# A nanobody against a Flavobacteriaceae DUF5655 protein

The target was a DUF5655 domain-containing protein from Flavobacteriaceae.

Target sequence: MKPAENYILDQPEPYKSILMHLQILIESTFPEVDLQFKWNIPFYYLEQKPFCYLNPSKKKGYVDVAFWASAHLTKYNEHLISENRKVVKSLRYYKLEDINEEILLTVLKEAHQLKGKGFYKKKD

Starting nanobody, numbered sequentially: QLQLVESGGGLVQAGGSMRLSCAASGSIENYPMGWHRQAPGKQRELVAAILRTTTLYDDSVKGRFTISRDNTKNTVYLQMNSLKVEDTAVYYCARLGSGSGSGRYWGQGTQVTVSS

This is the structural model for those sequences.
């Protein structure tokens, strides 16, 4: 089994259930994504470029789905969390029931279309 | 190389039922497995997926289709009830999941035709 899959299966509830649901949804929607284990978290690549990553925070009690294309995302911005981060935006789940599949898939599909736009917005 | 072979497709009257099977030549226990379909002139789309006991369904099939697996037979099933003409497509079984190289495997597909 791959390191990211082992990591997900080793997580306590509710994080394991949230992570497994996110894994099945992302991989079934985008069969071409490549799941790696980077910076001690599950990290998805698309055509060898960063796509999104799954970041559980056991101290704060949630799982974030964070997007490499964050600077370019336009859909469902009211659901995207920035906090003190300059660029990164995330969808945040405290329990399995918090996953709104329509919102998640819409943001994932936009991020998929933005492949290659880079991490930062280009200046005018 | 993992091989996936779909069976159980055919012609069925609208409102009817059909069960598809996907036999794998190797272990599928810890991998996401999926059924996708492709109607003529359309892109291949997800129908249902399963990882262990967790399942997902496209909204168009929720309540009508059920995905299941038998790990002792390395087989995935798709039970299709209340079939509609819109369900007409080639159905593909897939072992999903990423990894170095190609971690994905697709079957050859099985035709499902729903007549009105």
């Amino acid at each position: 089994m791959k390191p990211a899959e082992n990591y997900i299966l080793d997580q306590p509830e509710p994080y394991k259930s949230i992570l497994m649901h996110l894994q099945i949804l992302i991989e079934s929607t985008f069969p071409e994504v490549d799941l790696q284990f980077k910076w001690n978290i599950p990290f998805y690549y698309l055509e060898q470029k960063p796509f999104c990553y799954l970041n559980p925070s056991k101290k704060k009690g949630y799982v974030d789905v964070a997007f490499w294309a964050s600077a370019h995302l336009t859909k469902y911005n009211e659901h995207l969390i920035s906090e003190n981060r300059k660029v990164v935006k995330s969808l945040r789940y405290y329990k399995l029931e918090d996953i709104n599949e329509e919102i998640l898939l819409t943001v994932l599909k936009e991020a998929h279309q933005l492949k290659g736009k880079g991490f930062y917005k280009k200046k005018d | 190389q993992l091989q996936l072979v779909e069976s159980g497709g055919g012609l069925v009257q609208a409102g009817g039922s059909m069960r598809l099977s996907c036999a794998a030549s190797g272990s599928i226990e810890n991998y996401p497995m999926g059924w996708h379909r492709q109607a003529p002139g359309k892109q291949r789309e997800l129908v249902a997926a399963i990882l262990r006991t967790t399942t997902l369904y496209d909204d168009s099939v929720k309540g009508r289709f059920t995905i299941s697996r038998d790990n002792t037979k390395n087989t995935v099933y798709l039970q299709m009830n209340s079939l509609k003409v819109e369900d007409t497509a080639v159905y593909y079984c897939a072992r999903l999941g990423s990894g170095s190289g190609s971690g994905r495997y697709w079957g050859q597909g099985t035709q499902v035709t729903v007549s009105s």

Every structure and effect on binding described here came from computation, with none measured experimentally.

## CDR1 and CDR3

The first candidate changed binder proline 32 to histidine and serine 98 to alanine. Their original contacts were unknown, since the starting design could not be placed reliably on the target. The modelled interaction got weaker. This pose was also uncertain, leaving no structural explanation.

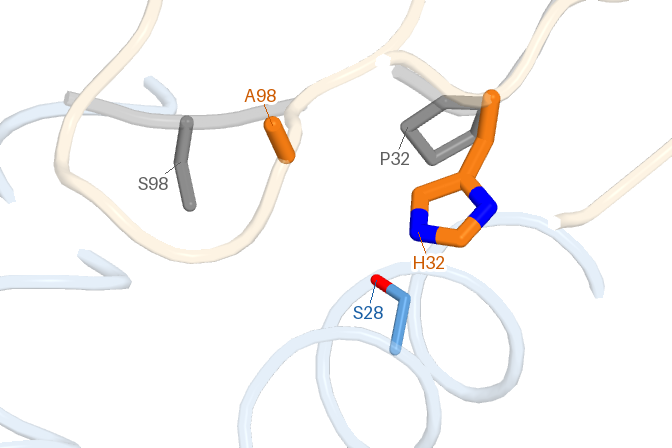
Proline 32 to histidine and serine 98 to alanine near target Ser28, with the old binder overlaid on the new pose, old side chains gray, new ones orange and target residues blue. Each close-up shows one of several predicted models, with close polar atoms joined by dashes; the text goes by what most predictions agree on, which may be fewer bonds.

Serine 98 to glycine, made alone in the starting design, was predicted to boost binding, and this candidate became the reference for further swaps. A defined pose emerged, with Gly98 grazing target Lys2, Val33 and Asp34. Glycine's small size or backbone freedom may have let CDR3 settle there.

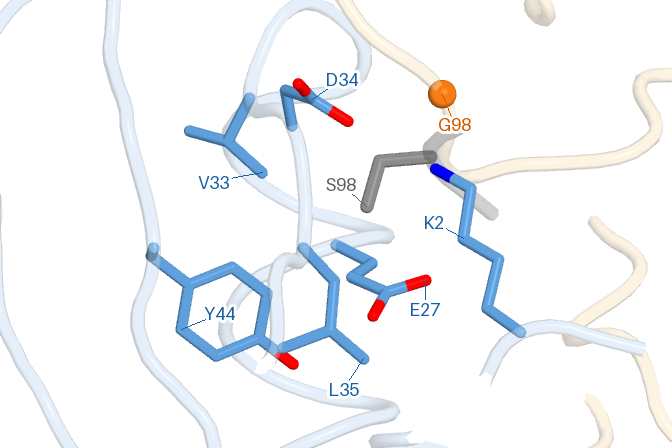
Serine 98 to glycine, with target Lys2, Val33 and Asp34.

Asparagine 30 to methionine replaced a residue resting against target Met1 and Leu9. Predicted binding diminished, and the pose became uncertain. Those nonpolar neighbours might have seemed suited to methionine, so the contacts did not explain the loss.

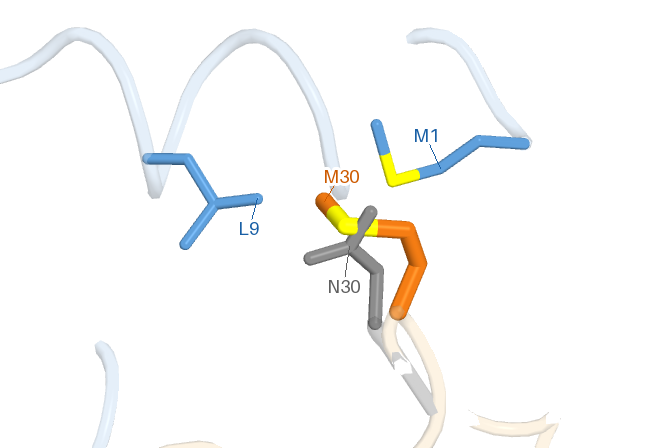
Asparagine 30 to methionine, overlaid on the earlier pose near target Met1 and Leu9.

Serine 100 to threonine altered a position with no consistent target contact. The modelled interaction was essentially unchanged, and the swap was not kept. Thr100 brushed target Asp34, while binder Arg104 gained a hydrogen bond to the backbone of target Pro31, apparently without net benefit.

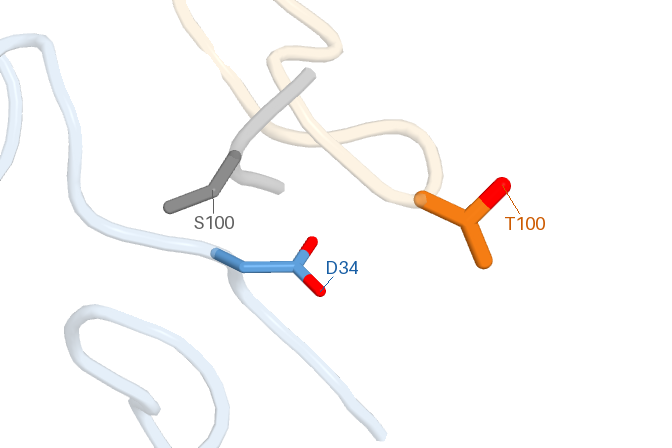
Serine 100 to threonine near target Asp34, with the old binder overlaid on the new pose.

## The helical face around target Ile24

One candidate combined isoleucine 50 to alanine, leucine 51 to valine, leucine 96 to histidine and arginine 104 to histidine. On the target, Ile50 had grazed Ile24, Leu51 had covered Met20, Gln23 and Ile24, Leu96 had met Glu27 and Ser28, and Arg104 had lain against Pro31 and Glu32. The modelled interaction got much weaker, with no reliable pose. Lost packing was plausible, but no single swap could be blamed.

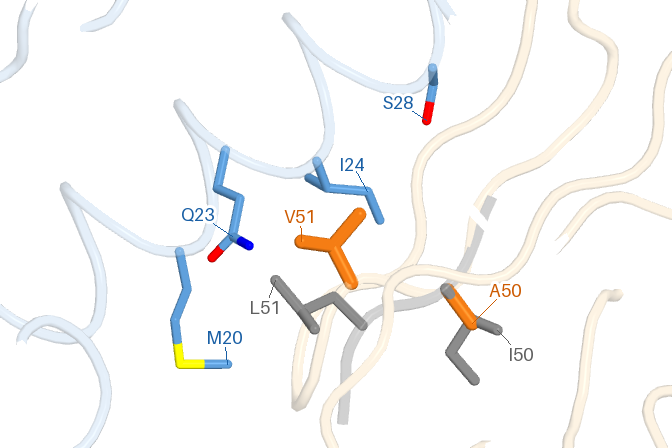
Leucine 51 to valine and isoleucine 50 to alanine, overlaid on the earlier pose near target Met20, Gln23 and Ile24.

Next came alanine 49 to tyrosine, arginine 52 to serine, leucine 56 to valine and glycine 98 to glutamate. Ala49 had touched target Ile24, Arg52 target Leu9 and Met20, and Leu56 target Ile24 and Leu25, while Gly98 lay near target Asp34. Predicted binding fell sharply, and the pose was unresolved. Crowding at 49 or charge repulsion at 98 may have contributed.

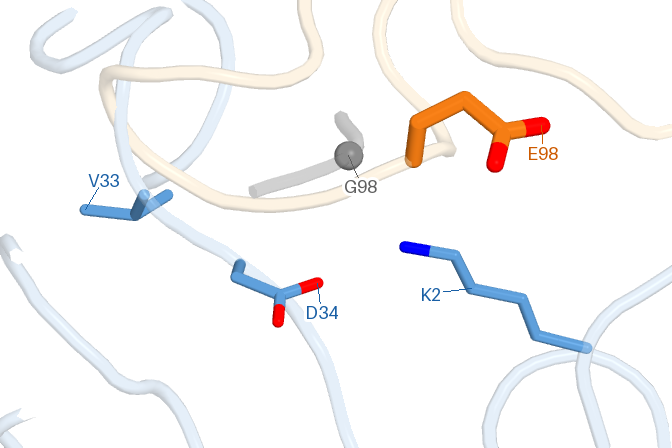
Glycine 98 to glutamate, overlaid on the earlier pose near target Lys2, Val33 and Asp34.

Proline 32 to asparagine accompanied threonine 54 to tyrosine. Pro32 had only skimmed target Gln23 and Glu27, and Thr54 target Met20, His21 and Ile24. The modelled interaction got stronger, and both swaps entered the reference. Asn32 hydrogen-bonded to target Glu27 and Ser28, while Tyr54 hydrogen-bonded to target Ser17 and packed against it and Met20. Binder Gly99 also gained a backbone hydrogen bond with target Val33. Either swap could have helped by making a glancing contact closer.

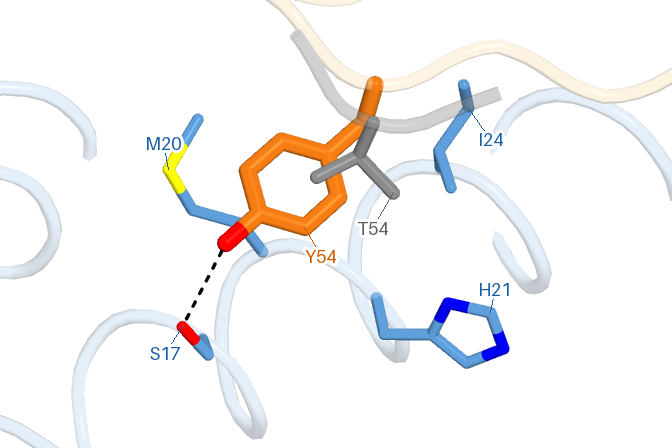
Threonine 54 to tyrosine, with target Ser17, Met20, His21 and Ile24.

Leucine 51 to lysine was then joined by threonine 55 to isoleucine, leucine 96 to alanine and glycine 101 to aspartate. Leu51 had covered target Met20, Gln23 and Ile24, Thr55 had grazed that same Ile24, Leu96 had met target Glu27 and Ser28, and Gly101 had lacked a steady partner. The set was predicted to boost binding and was carried forward. Lys51 formed salt bridges with target Glu5 and Glu27 while still touching Ile24, and binder Arg52 also paired with Glu5. Ile55 remained peripheral, and Ala96 met target Glu27 and Pro31. The new charge pairs may have outweighed repulsion between binder Asp101 and target Asp34, though no swap was isolated.

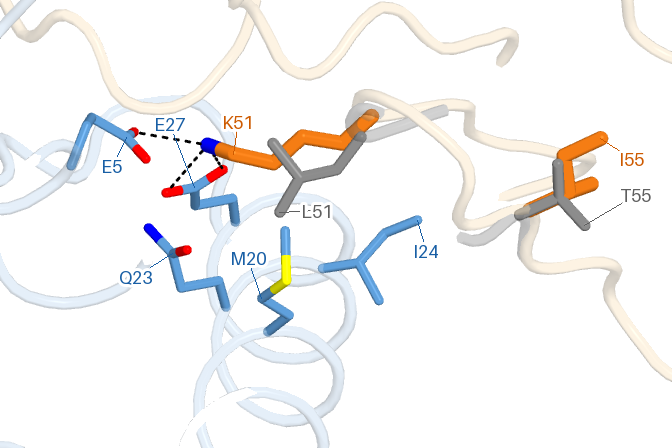
Leucine 51 to lysine and threonine 55 to isoleucine, with target Glu5, Ile24 and Glu27.

Lysine 51 to phenylalanine exchanged that partner of target Glu5 and Glu27 for an aromatic ring. A far weaker modelled interaction followed. Phe51 lay against target Gln23 and Ile24, but its salt bridges were gone, as was a backbone hydrogen bond between binder Gly97 and target Pro31. In this setting, the ring's packing apparently could not replace the charge pairing.

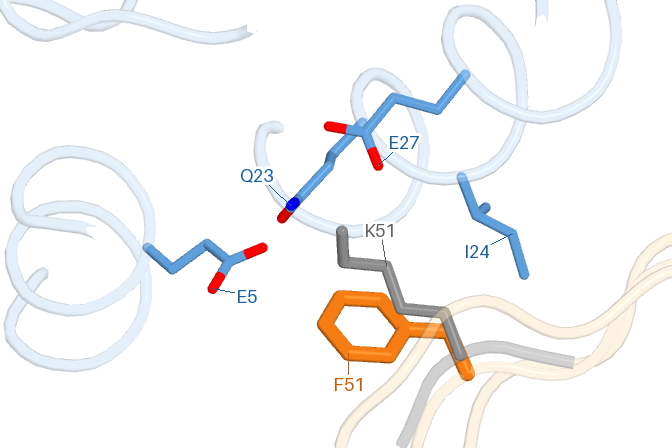
Lysine 51 to phenylalanine, with target Glu5, Gln23, Ile24 and Glu27.

## CDR2, CDR3 and the target strand

Another candidate carried arginine 52 to serine, tyrosine 54 to phenylalanine, glycine 98 to glutamate and aspartate 101 to glutamate. Arg52 had paired with target Glu5 and Tyr54 with target Ser17, while the other two lay near target Asp34. Predicted binding diminished greatly, leaving no dependable pose. Lost polar bonds and an added acid near Asp34 were possible causes.

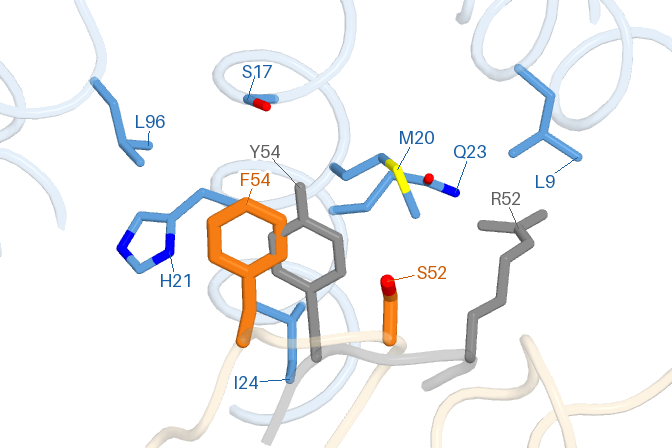
Tyrosine 54 to phenylalanine and arginine 52 to serine, with target Leu9, Ser17 and Met20.

Asparagine 30 to valine, alanine 49 to tyrosine, glycine 97 to leucine and glycine 98 to tyrosine came together. On the target, Asn30 had brushed Met1 and Glu5, Ala49 had touched Ile24, Gly97 had made backbone hydrogen bonds with Pro31 and Leu35, and Gly98 had skimmed Lys2, Val33 and Asp34. The modelled interaction weakened greatly, and placement was uncertain. Bulky side chains may have kept the two backbones apart.

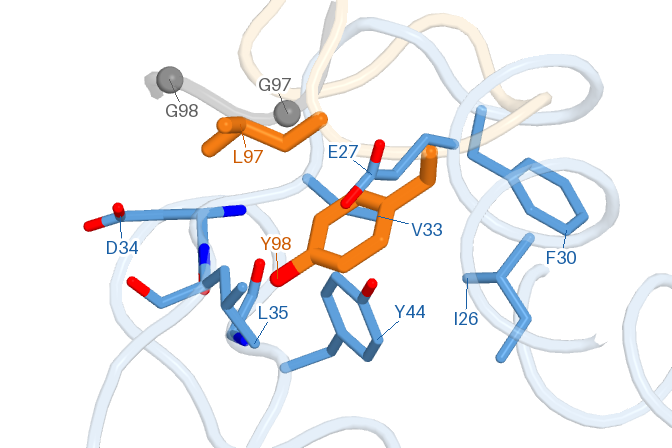
Glycine 97 to leucine and glycine 98 to tyrosine, overlaid on the earlier pose near target Val33, Asp34 and Leu35.

The next set comprised alanine 49 to aspartate, isoleucine 50 to valine, glycine 97 to tyrosine and tyrosine 105 to aspartate. The first two had contacted target Ile24, Gly97 the target backbone, and Tyr105 target Glu32. It was predicted to diminish binding severely and gave no clear pose. Acids beside nonpolar Ile24 and acidic Glu32, or bulk at 97, could each have been responsible.

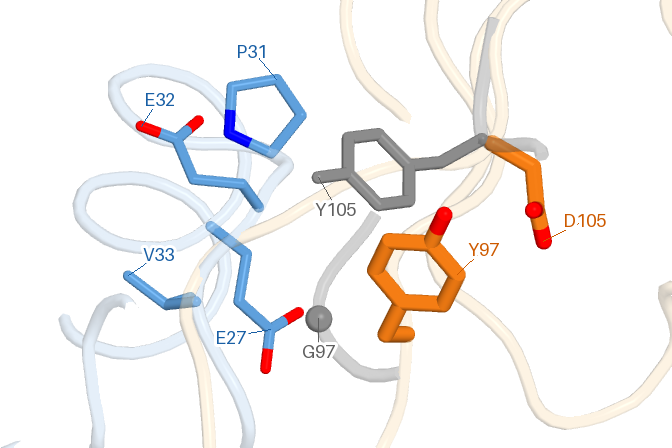
Glycine 97 to tyrosine and tyrosine 105 to aspartate, overlaid on the earlier pose near target Pro31 and Glu32.

Lysine 51 to leucine and alanine 96 to leucine were combined with aspartate 101 to leucine and serine 102 to arginine. Lys51 had bridged target Glu5 and Glu27, Ala96 had met target Glu27 and Pro31, Asp101 had neighboured target Asp34, and Ser102 had made no lasting contact. The modelled interaction became much weaker, without a trustworthy pose. Leucines at 51 and 96 had been tolerated earlier, casting some suspicion on the swaps at 101 and 102.

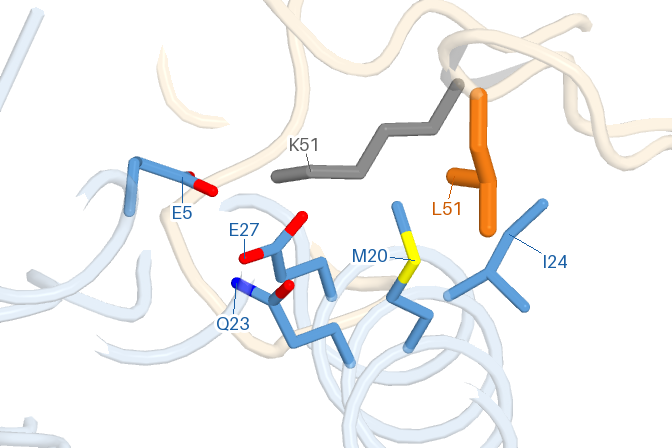
Lysine 51 to leucine, overlaid on the earlier pose near target Glu5, Ile24 and Glu27.

Lysine 51 to leucine and alanine 96 to leucine recurred with tyrosine 54 to phenylalanine and serine 100 to arginine. Besides the contacts at 51 and 96, this affected those of Tyr54 with target Ser17 and Met20; Ser100 had no regular partner. Predicted binding again dropped steeply. No reliable pose explained it, although this candidate and the previous one both added arginine to CDR3.

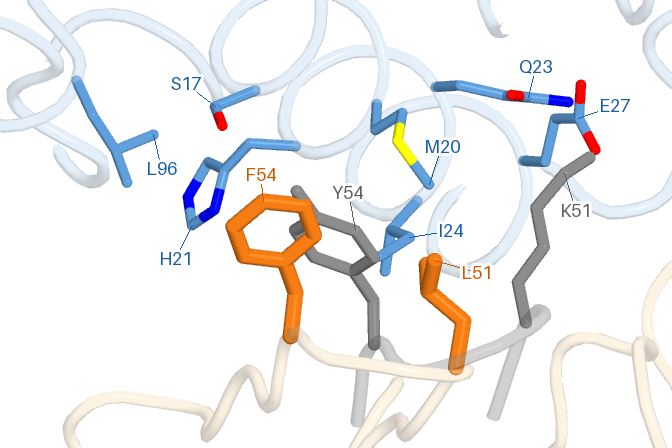
Lysine 51 to leucine and tyrosine 54 to phenylalanine, with target Ser17, Met20 and Ile24.

## The target's amino terminus and helical face

Lysine 51 to arginine and arginine 52 to tyrosine changed both salt-bridge partners of target Glu5. The modelled interaction got far weaker, and the pose was doubtful. Arginine preserved the charge at 51 but altered its geometry, while tyrosine removed the charge at 52 and added a ring; either might have mattered.

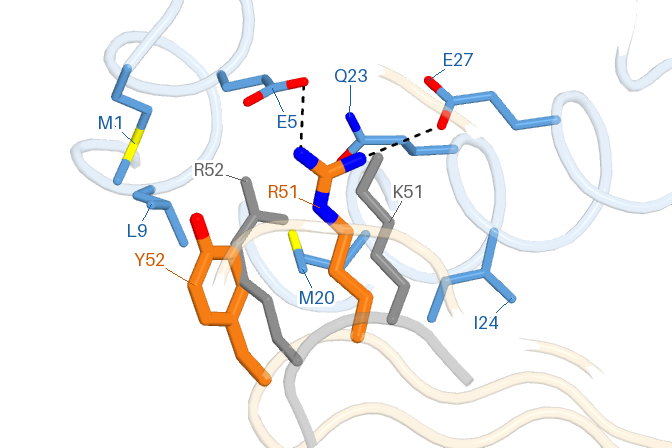
Lysine 51 to arginine and arginine 52 to tyrosine, with target Glu5, Leu9, Met20 and Glu27.

Tyrosine 54 to serine shortened the side chain contacting target Ser17 and Met20. This was predicted to diminish binding. Ser54 touched target Ile24 instead, and binder Asn32, His36 and Ala96 each lost some packing. A hydroxyl without the ring's reach was apparently insufficient.

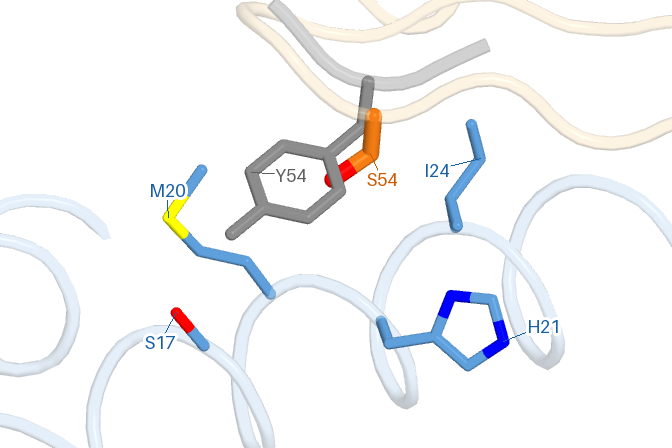
Tyrosine 54 to serine, with target Ser17, Met20, His21 and Ile24.

Glycine 98 to phenylalanine put a ring where the binder had skimmed target Lys2, Val33 and Asp34. The modelled interaction weakened markedly, although Phe98 packed against target Lys2 and Glu5. Like the earlier serine comparison, this suggested that glycine's compactness or flexibility mattered more than added contact.

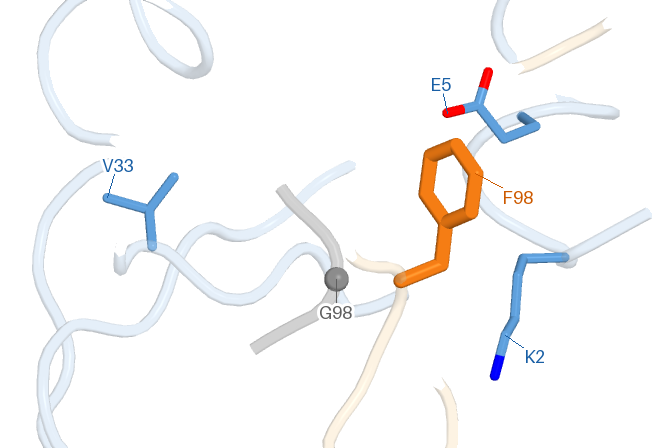
Glycine 98 to phenylalanine, with target Lys2, Glu5 and Val33.

Lysine 51 to leucine, tyrosine 54 to phenylalanine and alanine 96 to leucine returned alongside arginine 52 to asparagine. The old residues had supplied salt bridges to target Glu5 and Glu27, a hydrogen bond to target Ser17 and contact with target Pro31. The modelled interaction got stronger, making this the reference. Leu51 covered target Met20, Gln23 and Ile24, and Asn52 touched Met20. Phe54 spread across target Ser17, Met20, His21, Ile24 and Leu96, while the binder's own Leu96 met target Glu27 and Pro31. Broader nonpolar packing probably compensated for the lost salt bridges. The earlier candidate sharing three of these swaps differed only in having arginines at 52 and 100, so one or both were disfavoured in this setting.

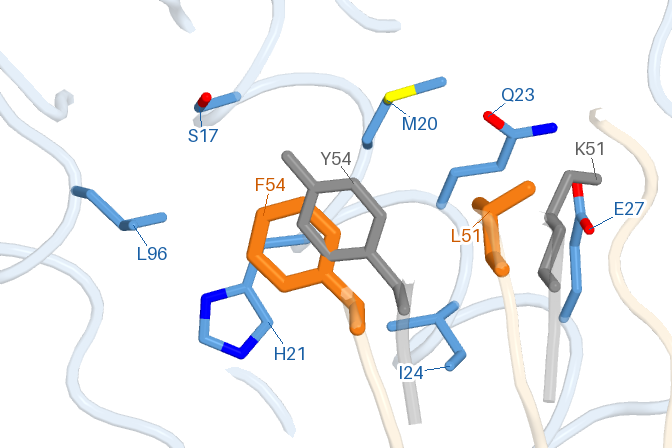
Tyrosine 54 to phenylalanine and lysine 51 to leucine, with target Met20, His21, Ile24 and Leu96.

Isoleucine 50 to tryptophan, leucine 56 to valine, serine 100 to threonine and arginine 104 to tryptophan followed. On the target, Ile50 had grazed Ile24, Leu56 had covered Ile24 and Leu25, and Ser100 had brushed Lys2. Arg104 had hydrogen-bonded to the backbone of target Pro31 and Glu32 and paired with Asp34. Predicted binding diminished greatly, with no settled pose. Tryptophan could not reproduce arginine's polar network, one possible cause among several.

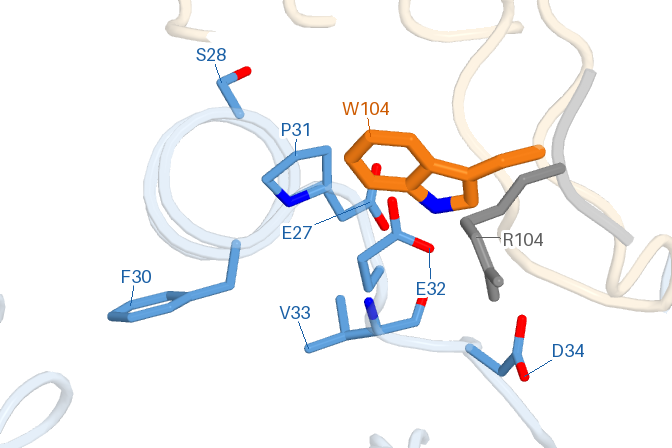
Arginine 104 to tryptophan, overlaid on the earlier pose near target Pro31, Glu32 and Asp34.

## The whole interface

The best design was the reference carrying Asn32, Asn52, Phe54, Ile55, Gly98 and Asp101 in place of the starting residues. Its interface was confidently modelled, and its predicted binding was far stronger than at the start.

Final sequence: QLQLVESGGGLVQAGGSMRLSCAASGSIENYNMGWHRQAPGKQRELVAAILNTFILYDDSVKGRFTISRDNTKNTVYLQMNSLKVEDTAVYYCARLGGGSDSGRYWGQGTQVTVSS

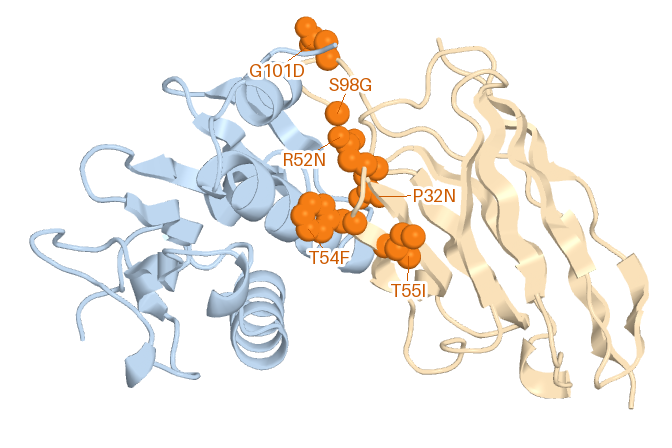
The final complex, with the target pale blue, the binder pale orange and side chains differing from the start as orange spheres.

The predictions favoured nonpolar cover for the target helix around Met20 and Ile24, supplied by binder Ala49, Leu51, Leu56 and an aromatic ring at 54. Lys51 offered a charged alternative when accompanied by Arg52. Binder Asn32 provided hydrogen bonds to target Glu27 and Ser28, binder His36, Leu96 and Trp106 gathered around target Pro31, and binder Arg104 engaged the target backbone and Asp34. Glycine was preferred at 98 and asparagine at 30.

Single swaps argued against methionine at 30, phenylalanine at 51 or 98, and serine at 54 or 98. Less certainly, because they appeared only in combinations, the predictions disfavoured bulk at 49 or 97, acids at 49 or 98, added arginine at 100 or 102, and replacement of Arg104.